The target is the ribonuclease P protein component from Planctomycetota.

Target sequence: MKKNGHPKSARLCAGADFKAVLEHKLFARNGLMTLYAKPNADKKTRFGVSVSSKTASAVGRNRLKRLSREAFRLNRDAVRSNFDYLIIFSPLLSRSKSCDINKLSLKDVRGSFLELLERIYKRIEN

Starting minibinder sequence: DPELLSILDEAEYAVKLFPRGSGFRRAAQRNYEGAKRAYRQWRREARRVERETGDPRELQKVRDAGETRQMSHVANIELLMMADDAQ

Here is the predicted structure of the unmutated complex.
Amino acid sequence: MKKNGHPKSARLCAGADFKAVLEHKLFARNGLMTLYAKPNADKKTRFGVSVSSKTASAVGRNRLKRLSREAFRLNRDAVRSNFDYLIIFSPLLSRSKSCDINKLSLKDVRGSFLELLERIYKRIEN
Amino acid sequence: DPELLSILDEAEYAVKLFPRGSGFRRAAQRNYEGAKRAYRQWRREARRVERETGDPRELQKVRDAGETRQMSHVANIELLMMADDAQ
């Protein structure tokens, strides 16, 4: 079990759980990523990240996953419980002239995650 | 609408990411064609509502419906990418 600085969260497993979150169609997106969320009633918060092999090299994908998990851990106070969350990095990054995936920082990923999280919560309340 | 155009751009690009002649590429192409049709339908409805009512709240409802419809096309891209990576 991976530690994320918050003892009650878990990793969202690929496969059916990713599909369920995607098909719930609650999301917010920007030029870097799409954040999906789905209520999971009575379950602990789960977090997943997906980066396609078409978006980045294996090294780049592992780095983006690491940055995303750290961004989630550092923003736990802003994250509502009883949701599954899934970050998916945009395949458009593979063609981007303005964004070098290898130079994305934790600050970039945290800022993007927090922005999208707030937009999702506003959509739920409206 | 920048968000709806962004979705359309992503759906178009996704087609090129799959091998020519593959089932994944054909599915991505159908998804893109659906996204284009949905975008054109949204534009027609938005223009009609603006012309007939001019009400910003009614226009926002049309935009929200358009975004909801296009969400399935975004999800389809992600599911295709995941399926391709899993083989």
């Amino acid at each position: 079990m991976k530690k994320n600085g918050h003892p009650k969260s878990a990793r969202l497993c690929a496969g059916a759980d990713f599909k369920a979150v995607l098909e719930h169609k609650l999301f917010a997106r920007n030029g870097l990523m799409t954040l999906y969320a789905k209520p999971n009633a009575d379950k602990k918060t789960r977090f997943g990240v997906s980066v396609s092999s078409k978006t980045a090299s294996a090294v780049g994908r592992n780095r983006l996953k690491r940055l995303s998990r750290e961004a989630f851990r550092l923003n736990r106070d802003a994250v509502r419980s009883n949701f599954d969350y899934l970050i998916i990095f945009s395949p458009l990054l593979s063609r981007s002239k303005s964004c070098d995936i290898n130079k994305l920082s934790l600050k970039d990923v945290r800022g993007s995650f927090l922005e999208l999280l707030e937009r999702i919560y506003k959509r739920i309340e409206n | 609408d920048p968000e709806l155009l962004s979705i359309l751009d992503e759906a178009e690009y996704a087609v090129k990411l799959f091998p020519r002649g593959s089932g994944f590429r054909r599915a991505a192409q159908r998804n893109y064609e659906g996204a284009k049709r949905a975008y054109r339908q949204w534009r027609r409805e938005a223009r009609r509502v603006e012309r007939e009512t001019g009400d910003p709240r009614e226009l926002q409802k049309v935009r929200d419906a358009g975004e909801t419809r296009q969400m399935s096309h975004v999800a389809n891209i992600e599911l295709l990418m995941m399926a391709d990576d899993a083989q």

Every structure and every change in binding described here is a computer prediction, and none has been measured.

## Round 1: D9→S

The binder's D9, in helix 1, forms a salt bridge with the target's R95. The D9→S variant is predicted to keep about the strength of the starting design. Serine makes no lasting contact, and the binder's E10 and Y13 lose some of theirs, so this salt bridge appears dispensable. The starting design stays.

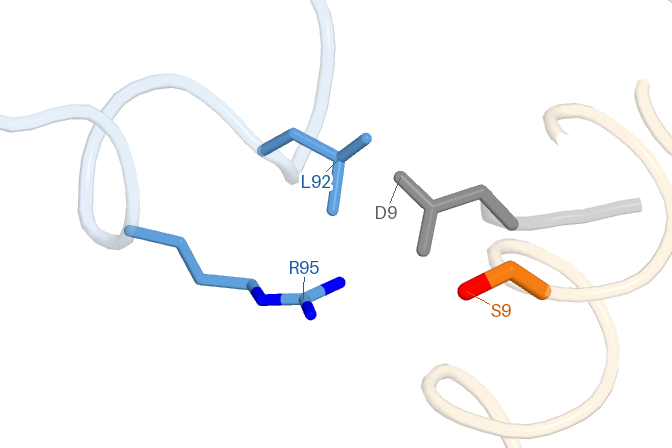
D9→S near the target's L92 and R95, with the old side chain in gray, the new one in orange and target residues in blue. These views use one predicted model apiece and draw its polar contacts as dashes; the description keeps to bonds found in a majority of the models.

## Round 2: D85→E

The binder's D85, in helix 3, hydrogen-bonds to the target's S53, including its backbone. Modelled in complex with the target, D85→E is seemingly a weaker binder and is dropped. Glutamate keeps those bonds and rests against the target's S52 and S53, while the binder's E10 and Y13 slip off the target's P91. The longer side chain may reach the same partner only by shifting the binder.

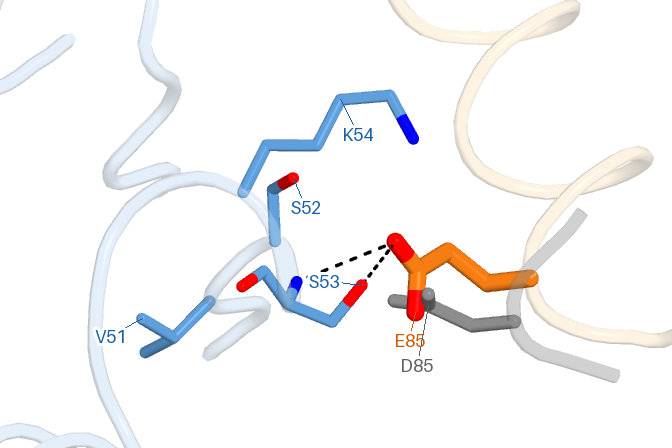
D85→E beside the target's V51, S52, S53 and K54.

## Round 3: M82→W

The binder's M82, in helix 3, lies against the target's F18 and L22. For this binder, M82→W is predicted to be about neutral, and it is not kept. Tryptophan holds on to the target's F18 but trades L22 for G15, suggesting room for a larger hydrophobic group without any reward.

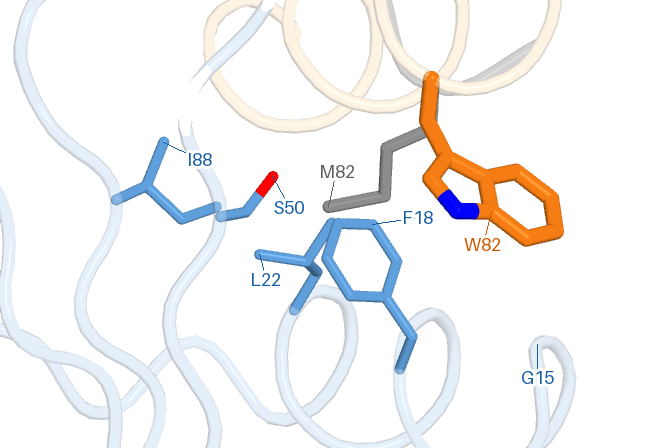
M82→W among the target's G15, F18, L22, S50 and I88.

## Round 4: M71→F

The binder's M71, in helix 3, rests on the target's K25 and F27. One would expect M71→F to bind far more weakly than the best design so far, and it is discarded. The model finds no reliable placement for this variant, so its contacts are unknown. Possibly a rigid ring cannot fit where flexible methionine does.

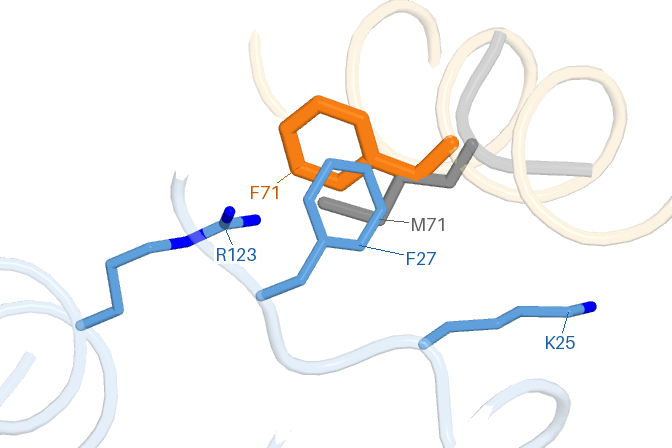
M71→F with the target's K25, F27 and R123.

## Round 5: D85→S

This mutation replaces the binder aspartate that hydrogen-bonds to the target's S53. With D85→S, the complex is predicted to form much less readily, so D85 stays. Serine only grazes the target's S53. Taken with glutamate, this suggests that the site favors a carboxylate at aspartate's particular reach.

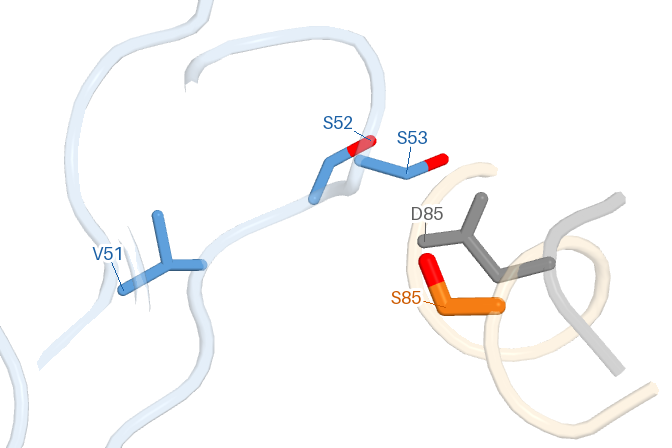
D85→S beside the target's V51, S52 and S53.

## Round 6: L17→E

The binder's L17, in helix 1, lies against the target's K54 and makes a backbone hydrogen bond to it. As far as predicted binding goes, L17→E is detrimental, and it is dropped. Glutamate keeps both interactions but forms no salt bridge with the lysine, and the binder's D9, E10 and Y13 lose contacts. Leucine probably suits the nonpolar stem of the lysine better.

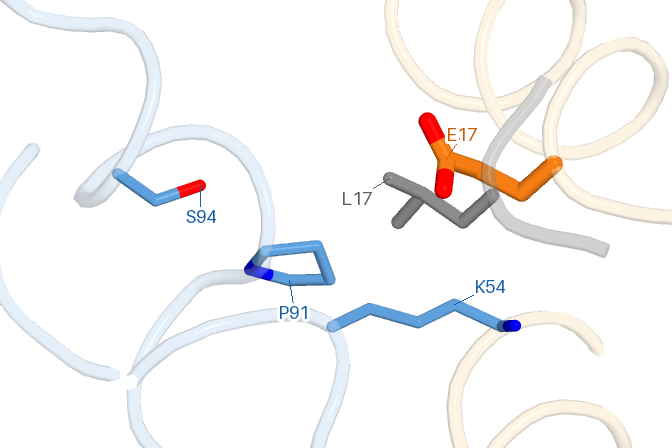
L17→E near the target's K54, P91 and S94.

## Round 7: D84→E

The binder's D84, in helix 3, forms a salt bridge with the target's K54. The modelled interaction gains strength with D84→E, which becomes the best design so far. The bridge persists, the binder's I77 now meets the target's L92, and the binder's E78 hydrogen-bonds to the target's S90. Helix 1 gives up its contacts with the target's P91 and its bridge to R95. Glutamate's extra length may let it hold the lysine while helix 3 settles more comfortably.

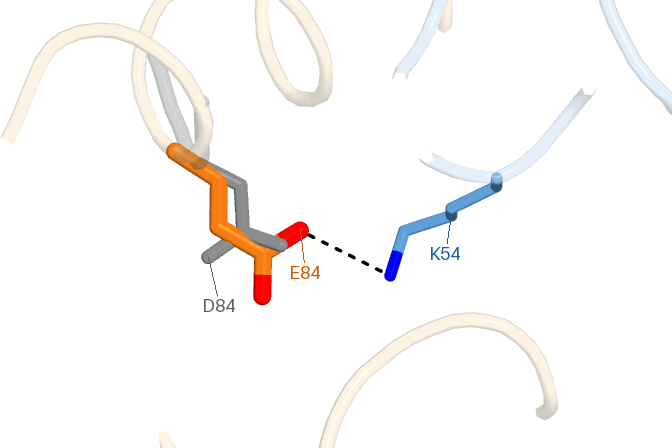
D84→E beside the target's K54.

## Round 8: Q41→E

The binder's Q41, in helix 2, has no persistent contact with the target. Added to D84→E and modelled in complex, Q41→E is seemingly no different as a binder, and it is not kept. The new charge finds no partner, probably because it is too far from the interface.

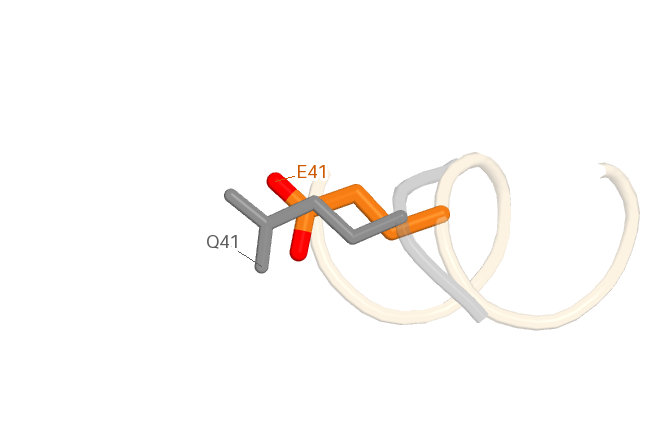
Q41→E, with no target residue close enough to be drawn.

## Round 9: F18→M

The binder's F18, in the loop after helix 1, sits against the target's K54. For this binder, F18→M is predicted to hinder binding, so it is dropped. Methionine makes no stable contact, and helix 3 loses contacts while helix 1 regains some. A flat aromatic face likely supports the lysine better than a flexible chain does.

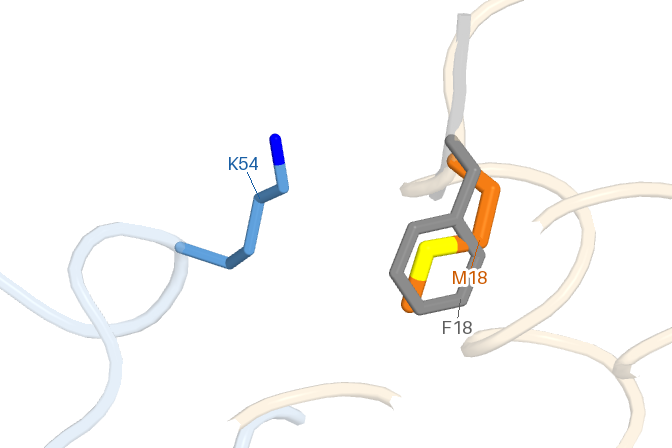
F18→M near the target's K54.

## Round 10: M81→W

The binder's M81, in helix 3, nestles against the target's S52, K54 and P91. One would expect M81→W to bind more weakly than the best design so far, and it is set aside. Tryptophan keeps those neighbors and adds the target's L92. The contacts do not explain the loss, though crowding is possible.

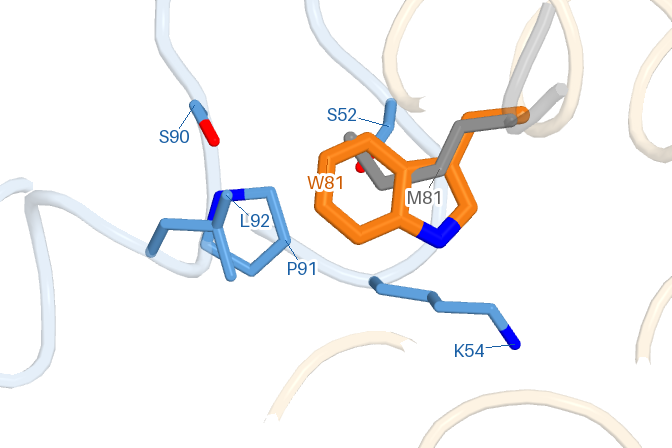
M81→W among the target's S52, K54, S90, P91 and L92.

## Round 11: F18→N

Here asparagine replaces the binder's aromatic ring that lies against the target's K54. If the binder undergoes F18→N, its complex is expected to form far less readily, so F18 stays. Like methionine, asparagine loses the lysine, and helix 3 sheds the same contacts. The steeper drop suggests that hydrophobic bulk matters here as well as ring shape.

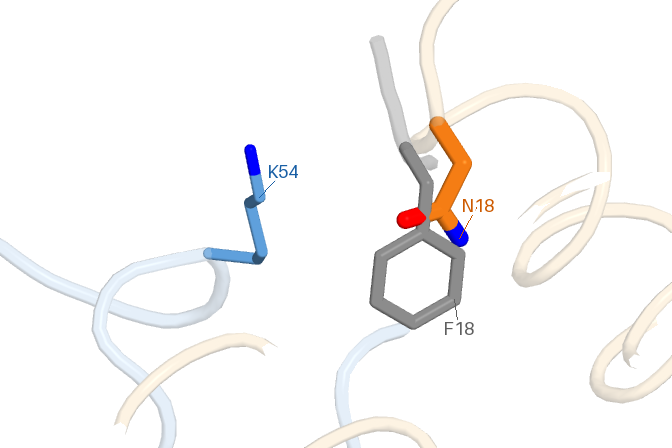
F18→N near the target's K54.

## Round 12: L17→T

Threonine replaces the binder leucine that touches the target's K54 and bonds to it through the backbone. As far as modelled binding goes, L17→T is detrimental, and it is not kept. Both interactions survive, as with glutamate, so they alone do not account for the loss. Both replacements are more polar, which points to leucine's hydrophobic surface as the useful feature.

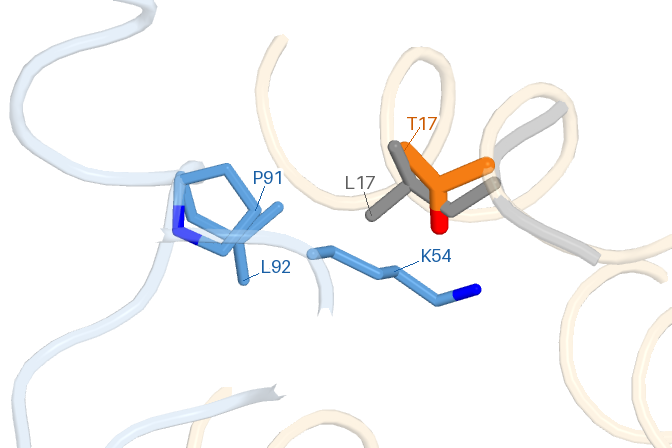
L17→T near the target's K54, P91 and L92.

## Round 13: A75→F

The binder's A75, in helix 3, only brushes the target's L22 and Y36. The A75→F variant is predicted to lose strength against the best design so far and is dropped. The ring reaches the target's L22, K25, F27 and Y36, but the binder's I77 and E78 let go of the target's L92 and S90. The added bulk may prop helix 3 away from that surface.

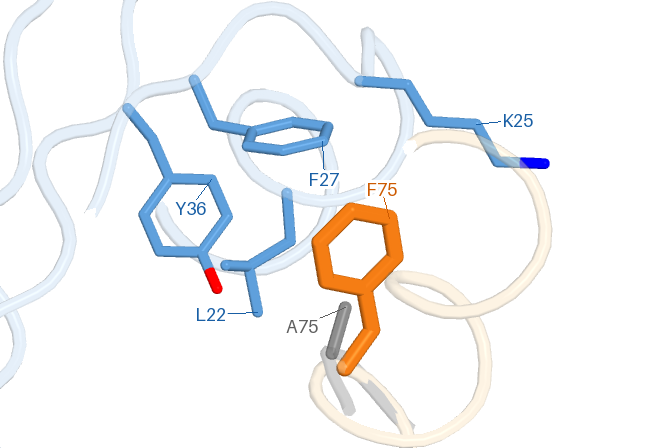
A75→F among the target's L22, K25, F27 and Y36.

## Round 14: I77→L

The binder's I77, in helix 3, leans on the target's L92. Modelled with the target, I77→L is seemingly a weaker binder, so isoleucine stays. Leucine keeps that contact, while the binder's M71 leaves the target's R29 and the binder's E78 meets the target's L22. These shifts offer no clear explanation.

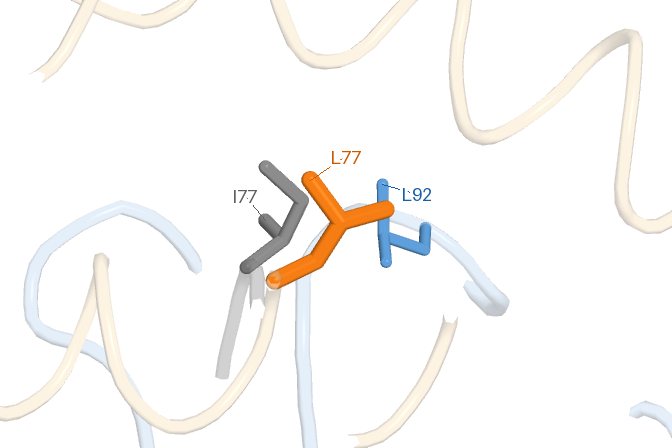
I77→L beside the target's L92.

## Round 15: E67→V

The binder's E67, in helix 3, forms a salt bridge with the target's R123. For this binder, E67→V is computed to be roughly neutral, and it is not carried forward. Valine lies against the target's F27 instead, and the binder's D9 regains its bridge to the target's R95. These gains may offset the lost charge pair.

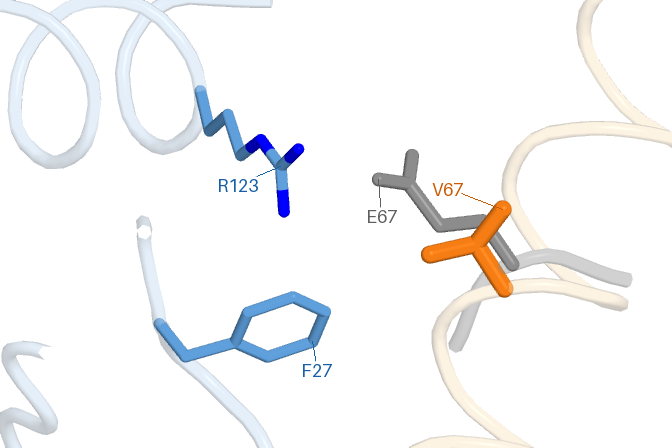
E67→V near the target's F27 and R123.

## Round 16: G66→A

The binder's G66, in helix 3, makes no sustained contact with the target. One would expect G66→A to bind far more tightly than the best design so far, and it is kept. Alanine makes no lasting contact either. The binder's S6 and I7 engage the target's R29 and the binder's D9 pairs with the target's R95, while the binder's I77, E78 and M82 each lose contact elsewhere. Alanine favors a helix much more than glycine does, so it probably steadies helix 3 and with it the binding face.

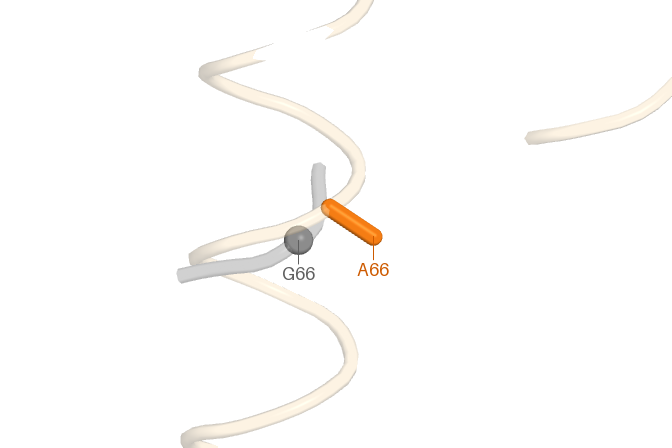
G66→A, with no target residue close enough to be drawn.

## The final design

The best design overall is G66→A + D84→E. It is predicted to bind far better than the starting design, and its interface is modelled with confidence.

Final sequence: DPELLSILDEAEYAVKLFPRGSGFRRAAQRNYEGAKRAYRQWRREARRVERETGDPRELQKVRDAAETRQMSHVANIELLMMAEDAQ

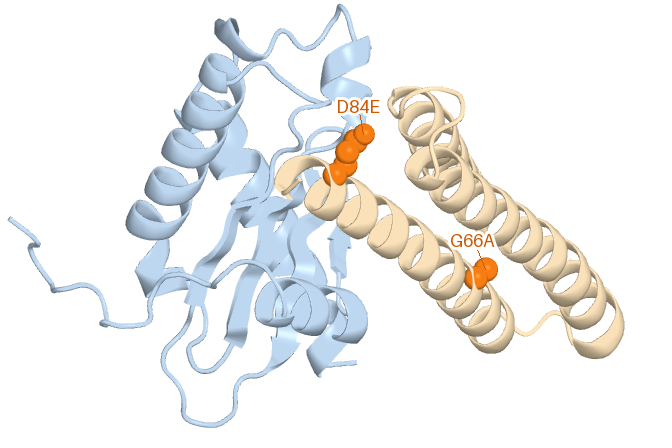
The final complex, with the target in pale blue, the binder in pale orange and the side chains that differ from the start as orange spheres.

## What this target wants

The predictions favor a binder that surrounds the target's loop from S52 to K54. On the binder, that means leucine at 17 and an aromatic ring at 18 against the lysine, methionine at 81 alongside, and glutamate at 84 for the salt bridge. Aspartate at 85 supplies the hydrogen bonds to the target's S53.

Along helix 3, they favor methionine at 71 against the target's F27 and R29, a small alanine at 75 by the target's L22, and isoleucine over leucine at 77. The binder's M82 covers the target's F18, and tryptophan is tolerated there. The binder's E10, Y13 and L79 also sit in the final interface but are untested.

The salt bridges from binder positions 9 and 67 appear optional, whereas alanine in place of glycine at 66 is strongly favored despite lying off the interface. The predictions argue against large aromatics at 71, 75 and 81, polar residues at 17 and 18, and a longer or shorter side chain at 85. Extra contacts alone are a poor guide to predicted binding on this target.